Client: The target is a DUF1491 family protein from Alphaproteobacteria: MSAFIHKKGDPDAGAIFLELESDRDSVQLLHRRFDFDENEIWECLNKGEPQPAYIISEQIEREITSDPDCWVISVQDKQARNIFKLSSEV

My starting antibody Fv, numbered sequentially along each chain, is: VH: DVQLVESGGGLVQPGGSLRLSCTVSGISVSSINITWVRQAPGKGLEYIGYISNSGRIYYADSVKGRFTISKDTSKNTVYLQMNSLRAEDTAVYYCARYELGISGLGLWGQGTLVTVSS VL: DIQMTQSPSTLSASVGDRVTITCQSSQNLEVISMLSWYQQKPGKAPKLLIYWALFLASGVPSRFSGSGSGTEFTLTISSLQPDDFATYYCAGSLKPPRTTFGQGTKLEIK

This is the structural model for those sequences.
């Protein structure tokens, strides 16, 4: 597993967009946000379906335009693990 | 330039009360999240509690019901009110900026010593 | 309720050595290993070294590195320097902003 920061965000506020790439040329896009009660929520964008890298790149540019304070992090994991479980809504 | 400075530590008798301050400079206290961490002499770090930029508060079980976190935006300060103090509360108390983006404590104050002893 | 267990409790090493400190969580840390590492020198506040298990904090020398995921995490110093004499803490979370610290590892330079 390797990881790097594509775009630094604001340390105190910010969504995270996480690009998860397997050994196959396909990319999942995940998004962290906080609800009104400040519960952390992770959601899979594109209905959880991996997309070609150029599609994800364009999507990320739109997200950055909408929220310039967001973080964008890229992770390559050979096992293509679903490393996200939605945080419990407790 | 953001800084955190703790104050209000000192010697207090068991059963007593003490209020610590974490004064924030360089940014509004309404814009940051603050965690309190303590360290007993010769021991490790212990999470105490947290106050978010919007005022949401959490406490560790070890202090719940005895300690209260609050903030005063006019003084740009976070408070830790400690009641029913015990000898095991003797520690250096730190406030630290919880940086939500990295899920970590990126900036710490210098600490203030609280000694609970007769 | 998560517990963080560090090993070893104390480590003695010489300048130039490669050292590894281990942190184990009682439960799987799900999202990009919500784990951080801190360095603390005597009489000073802790300093963030590593966040999200893998990333160096600003100003941290490249001889420091983090690895691991799930329940087992490591901090490595590739070539120990005199300035690295300190106590090291991991901190994990299942539900931010709640944080649990490991008990610490004291690194002593021979």

Consultant: All the structures and binding effects I describe are computed, not measured.

Client: Could you give me your best estimate of whether VH R97L + VL F55Y strengthens, weakens or preserves binding?

Consultant: Weakens it greatly, by this estimate. In the parent sequence, VH R97 in CDR-H3 forms a salt bridge with target D12, and VL F55 in CDR-L2 lies against target A3, F4, I5 and I73. Leucine removes the charge and tyrosine brings a hydroxyl to a greasy patch, but no reliable pose emerges to show which matters.

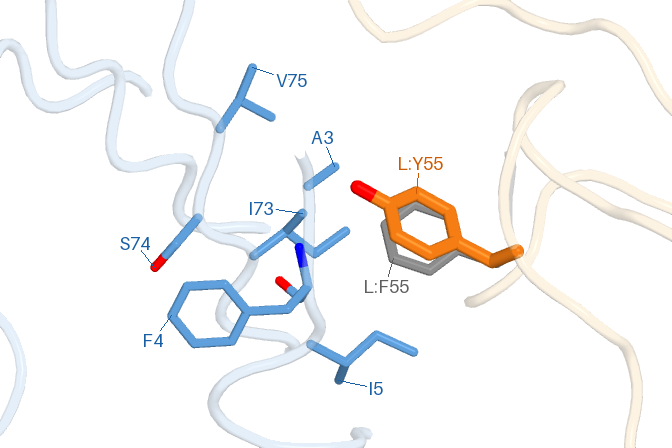
VL F55Y laid onto the parent's pose near target A3, F4, I5 and I73, with the old side chain gray, the new one orange and target residues blue. The close-ups each come from a single predicted structure, whose polar contacts are dashed; the discussion ignores those that don't recur across predictions.

Client: Does the VL F55M + VL K95W variant hold on more tightly?

Consultant: Seemingly not; its predicted grip loosens. Flexible methionine may fit that patch less well than a flat ring, while tryptophan adds bulk in CDR-L3 where lysine has no steady contact. The pose is too uncertain to say more.

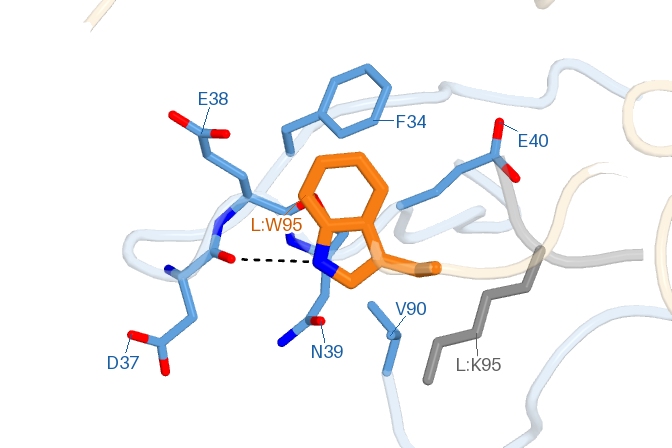
VL K95W with target F34, D37, E38, N39 and E40.

Client: What is your verdict on VH N33R + VL E30G + VL V31I: a help, a hindrance, or neither?

Consultant: A predicted help, so this becomes the parent sequence. VH position 33 in CDR-H1 goes from no steady contact to a salt bridge with target D12. In CDR-L1, VL E30G gives up a faint touch on target I83 and K85, and VL V31I moves from target W42 to I83. VL W52 also gains target W71. The charge pairing is a plausible contributor, though no change is isolated.

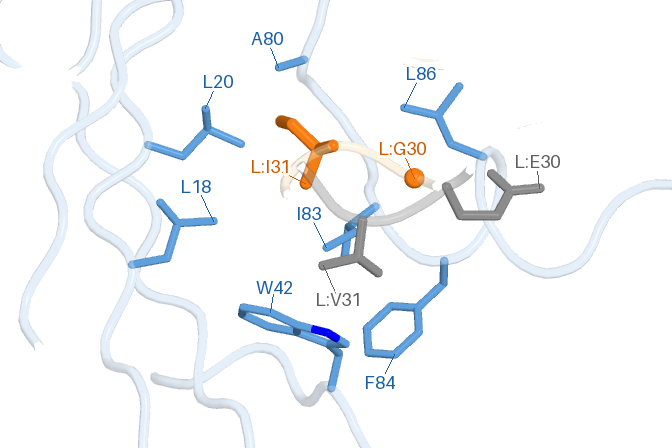
VL V31I and VL E30G with target W42, I83, F84 and L86.

Client: What is your estimate for VH E99M + VH G101L?

Consultant: Weaker binding, by this estimate. Both sit in CDR-H3. Methionine rests on target P11 as glutamate does. VH G101 makes backbone hydrogen bonds with target P11 and A13; leucine keeps only the former and presses against target G14, I16, F34 and W71. VH S52 and S54 lose their bonds to target E38 as other residues take over, so the bulk may disturb the fit.

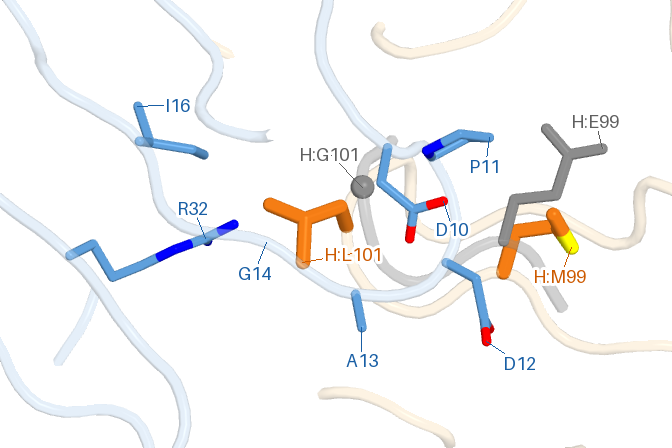
VH G101L and VH E99M with target P11, A13, G14 and I16.

Client: Does VH S52I + VH L100F + VL W52E hold on more tightly?

Consultant: Seemingly not; its predicted grip loosens drastically, leaving no dependable pose. Isoleucine cannot make VH S52's hydrogen bond to target E38, and phenylalanine enlarges VH L100 beside target G14 and F34. Glutamate puts a charge where VL W52 covers hydrophobic target I16, W71 and I73. Any of these could be costly.

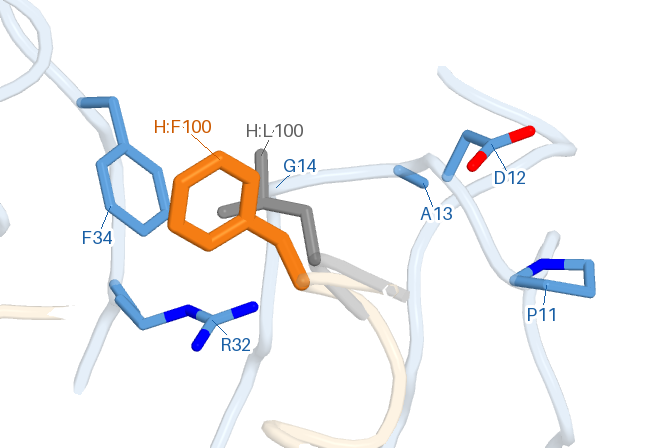
VH L100F laid onto the parent's pose near target P11, G14, R32 and F34.

Client: Is VH E99D + VH S103E a help, a hindrance, or neither?

Consultant: A hindrance, as modelled. Aspartate keeps the contact with target P11 but sits close to target D12. VH S103 hydrogen-bonds to target R32, whereas glutamate rests on target F34, near E40. Both new acids face acids, so repulsion is a likely cause.

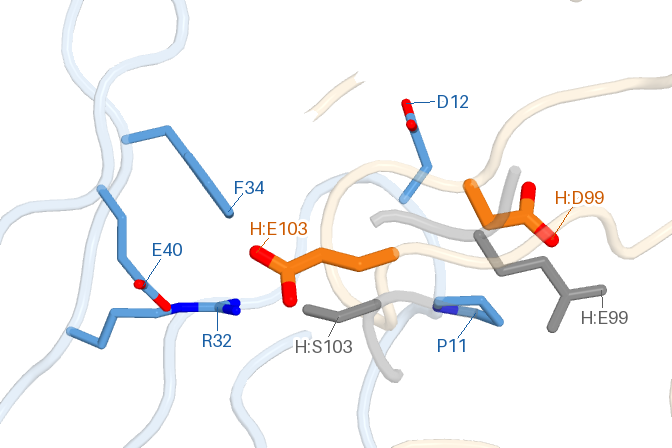
VH S103E and VH E99D with target P11, D12, R32, F34 and E40.

Client: Would you estimate that VH S52N + VL N28I strengthens, weakens or preserves binding?

Consultant: Strengthens it, by this estimate, and both changes carry forward. In CDR-H2, asparagine keeps serine's hydrogen bond to target E38 and also nestles against it. VH R33 and Y50 engage that glutamate too, while VH S54 lets go. VL I28 in CDR-L1 grazes target L86, where asparagine has no steady partner. Better enclosure of target E38 may explain the gain.

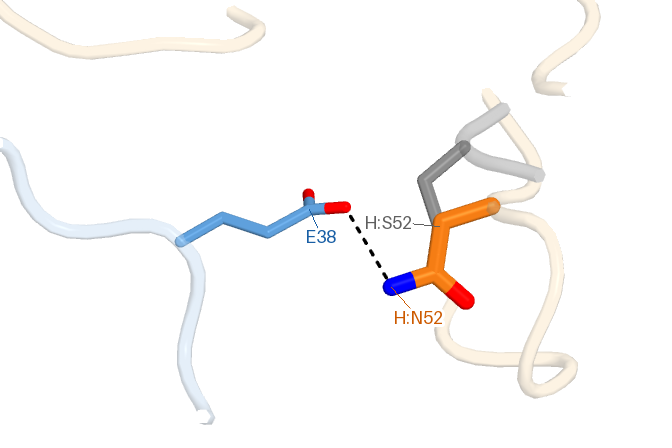
VH S52N with target E38.

Client: Does VH Y98E + VH L100Q + VH G101S tighten the hold?

Consultant: Seemingly not; the modelled grip loosens. VH position 98 still only brushes target D12, but now carries a like charge. Glutamine keeps leucine's contact with target F34 and loses that with E38. Serine adds hydrogen bonds to target G14 and R32, which may not repay the cost of burying polar groups. VL M34 also leaves target E40.

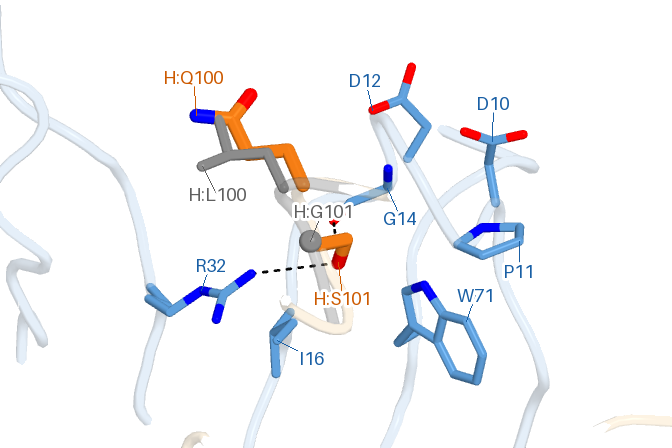
VH G101S and VH L100Q with target P11, D12, G14 and R32.

Client: Your verdict on VH Y58I + VH E99V + VL L54I?

Consultant: A major hindrance, by prediction. VH Y58 and VL L54 lose their faint touches on target D37 and A3, respectively, and valine still meets target P11. VH L100 loses its backbone bond to target D12. These modest differences do not explain so large a drop.

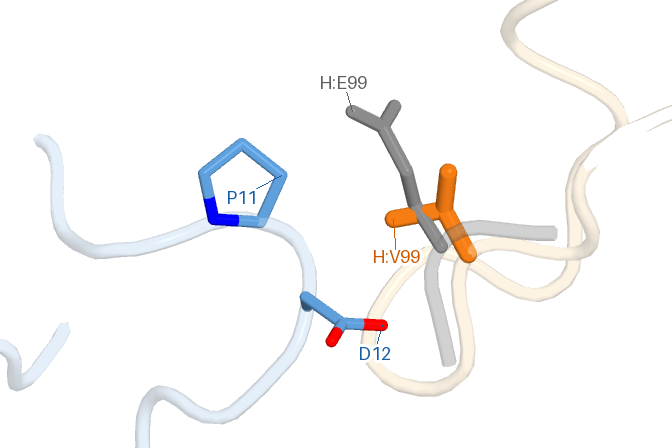
VH E99V with target P11 and D12.

Client: How do you estimate VH R56H + VH G101Q + VL I32N affects binding?

Consultant: It weakens it, by this estimate, and the pose shifts. Histidine gives up the CDR-H2 arginine's salt bridge with target D37. Glutamine adds contacts around target G14 and R32 but loses glycine's backbone bond to target D12. VL I32 in CDR-L1 sits against target L18, W42 and I73; polar asparagine abandons that hydrophobic surface and just skims target F84.

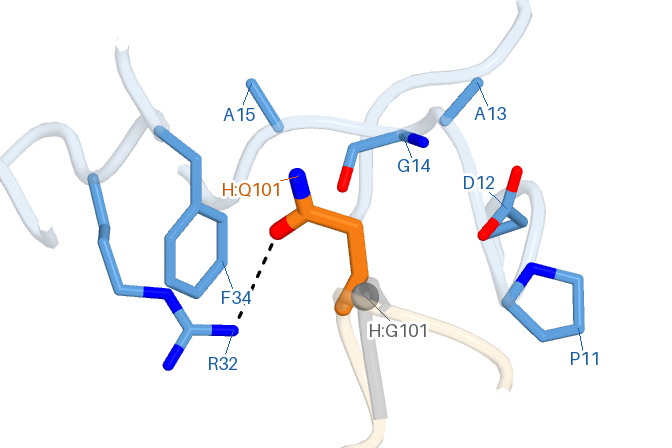
VH G101Q with target P11, D12, G14, R32 and F34.

Client: Does VL I32P + VL L54N hold on more tightly?

Consultant: Seemingly not; its computed grip loosens. Proline keeps target W42 but misses L18 and I73, and asparagine loses leucine's light touch on target A3. VH L100 and G101 also lose backbone bonds to target D12. Proline probably covers the hydrophobic strands too poorly.

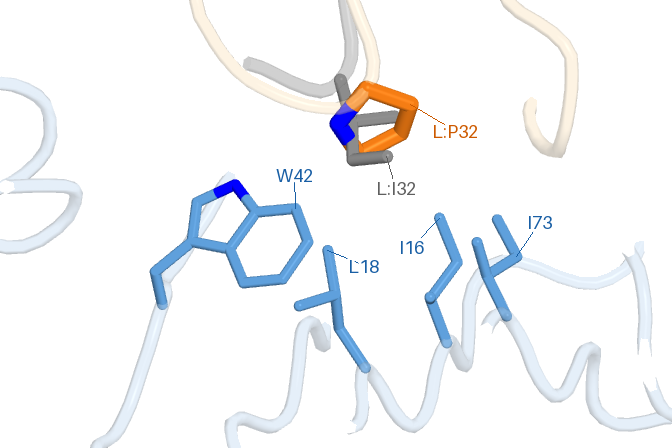
VL I32P with target I16, L18, W42 and I73.

Client: Would VH Y98T + VL Y51V be a help, a hindrance, or neither?

Consultant: A severe hindrance, as predicted, with no trustworthy pose. VL Y51 is a framework residue, yet it leans on target I5 and W71, which valine may be too short to reach. VH Y98 has little contact with target D12, though its ring might support CDR-H3.

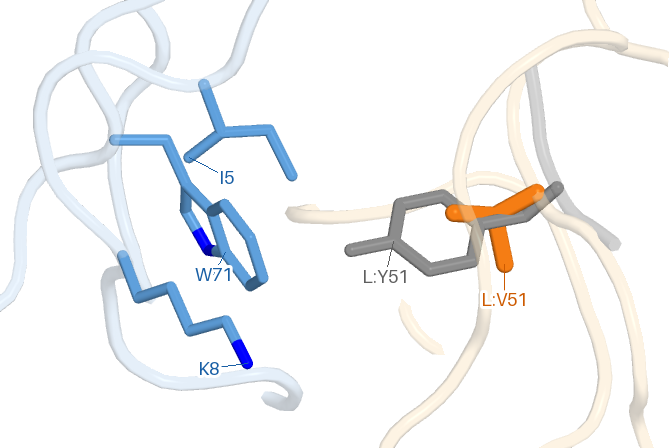
VL Y51V with target I5, K8 and W71.

Client: What is your best estimate for VH R33Y + VL M34I?

Consultant: Binding weakens, by this estimate. VH R33 forms salt bridges with target D12 and E38, while tyrosine offers only a hydrogen bond to the latter. In CDR-L1, isoleucine scarcely reaches target E40, which methionine lies against. CDR-H3 also loses backbone bonds to target D12.

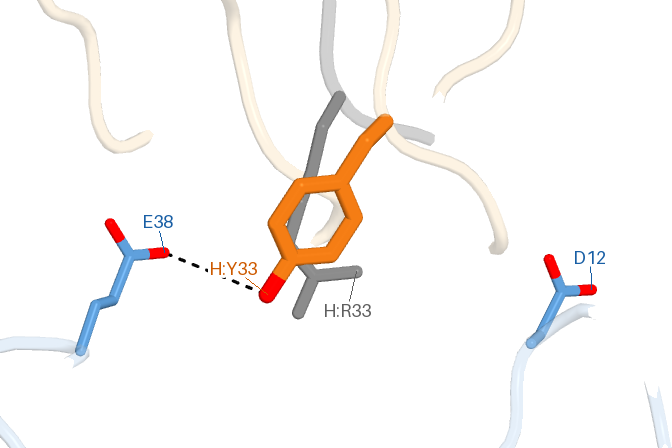
VH R33Y with target D12 and E38.

Client: Does VH R33N + VL M34E grip more tightly?

Consultant: Seemingly not; its predicted grip stays similar, and the parent sequence stands. Asparagine forfeits the arginine's salt bridges. Glutamate, though uncomfortably near methionine's partner, target E40, pairs with target R32, and VH S54 regains target E38. These gains may offset the loss, so VH R33 does not look indispensable.

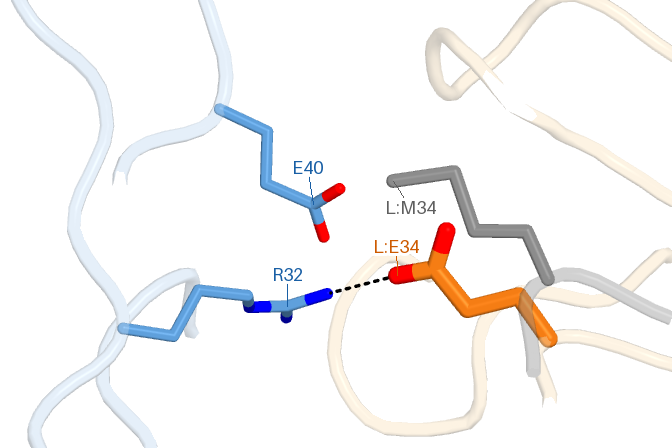
VL M34E with target R32 and E40.

Client: Could you give me your verdict on VL I32L + VL M34R?

Consultant: A help, by prediction, giving a new parent sequence. Leucine keeps target L18 and I73 and trades W42 for I16. Arginine turns methionine's simple contact with target E40 into a salt bridge. Each suits its surroundings, one greasy and one acidic, so either could contribute.

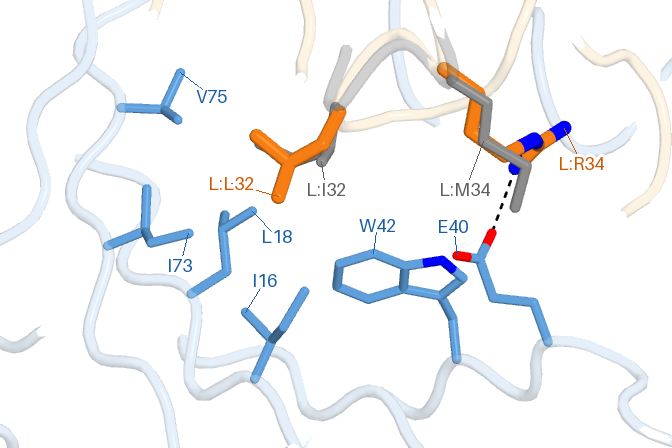
VL I32L and VL M34R with target I16, L18, E40, W42 and I73.

Client: Does VL I31V + VL L54M + VL F55V strengthen, weaken or preserve binding?

Consultant: Weakens it, by this estimate. VL position 31 keeps target W42 but loses F84, and VL position 55 keeps target I5 but loses A3 and F4. VL L32 also slips off target I16 and I73. Methionine sits more snugly than leucine on target M1 and A3, apparently too little compensation.

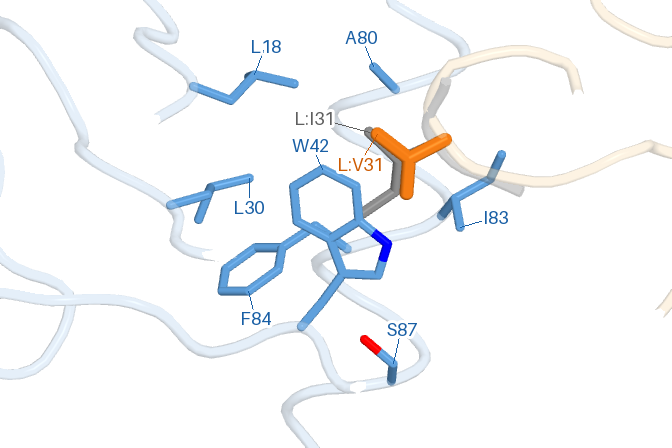
VL I31V with target W42, I83 and F84.

Client: Does VH E99K + VL I31T hold on more tightly?

Consultant: Seemingly not; the predicted grip loosens. Lysine keeps target P11 and reaches D12, whose salt bridge passes from VH R33 to VH R97. Threonine keeps target W42, swaps F84 for I83 and hydrogen-bonds to target S87, while VL L32 loses target I73. The new polar bond may be worth less than the lost hydrophobic packing.

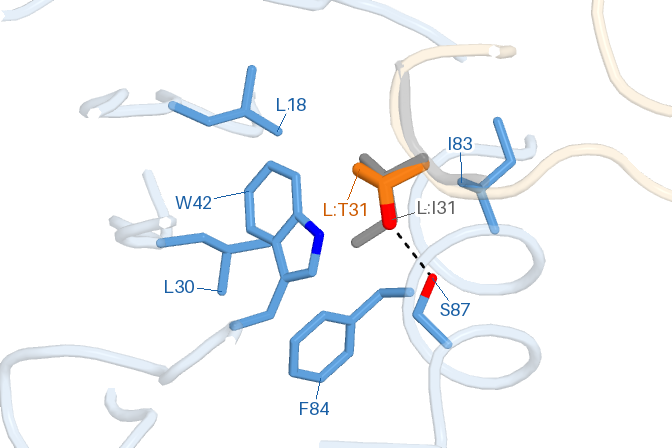
VL I31T with target W42, I83, F84 and S87.

Client: And VL I28V + VL F55Y: a help, a hindrance, or neither?

Consultant: A large hindrance, as computed. Valine retains isoleucine's contact with target L86, but tyrosine keeps only target I5, losing A3 and F4. That points toward the added hydroxyl, as does the other design containing VL F55Y, though neither tests it alone.

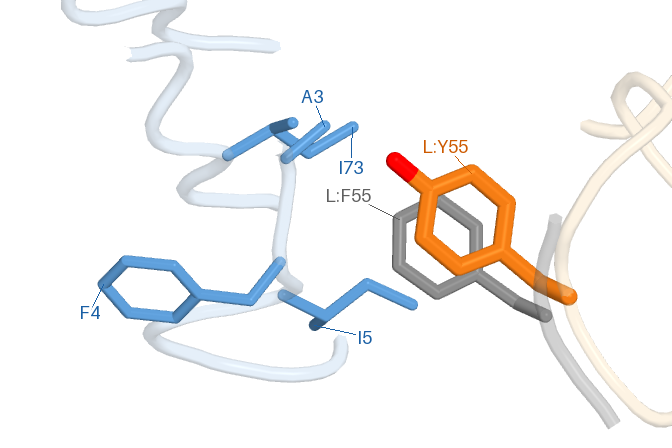
VL F55Y with target A3, F4, I5 and I73.

Client: Which design comes out best overall?

Consultant: The one with VH N33R + VH S52N + VL N28I + VL E30G + VL V31I + VL I32L + VL M34R. It has a confidently modelled interface and is predicted to bind far better than the start.

Its sequence is: VH: DVQLVESGGGLVQPGGSLRLSCTVSGISVSSIRITWVRQAPGKGLEYIGYINNSGRIYYADSVKGRFTISKDTSKNTVYLQMNSLRAEDTAVYYCARYELGISGLGLWGQGTLVTVSS VL: DIQMTQSPSTLSASVGDRVTITCQSSQILGILSRLSWYQQKPGKAPKLLIYWALFLASGVPSRFSGSGSGTEFTLTISSLQPDDFATYYCAGSLKPPRTTFGQGTKLEIK

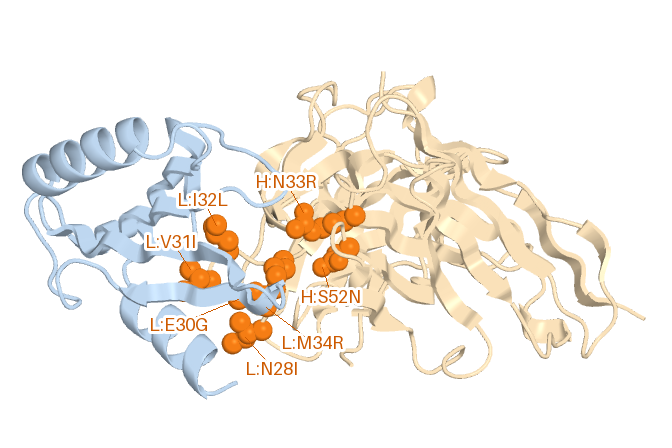
The whole final complex, with the target pale blue, the binder pale orange and side chains differing from the start as orange spheres.

Client: What does this target want from a binder?

Consultant: The predictions favor basic and hydrogen-bonding side chains facing its acids: VH R33 for target D12 and E38, VH Y50 and N52 for E38, VH R56 for D37, and VL R34 for E40. They favor VH L100, G101 and I102 making backbone bonds along target P11 and D12, with glycine leaving room for a close approach.

On the hydrophobic side, they favor aromatic VL Y51, W52 and F55 over target A3, F4, I5, W71 and I73. Aliphatic VL I28, I31 and L32 suit target L86, F84, W42, I16 and L18.

They disfavor shrinking those hydrophobic side chains or making them polar, enlarging VH G101, and placing acids beside target acids without a compensating partner. Every design replacing VH E99 also fares worse, for unclear reasons. Since the changes come in groups, each single-position preference remains an inference.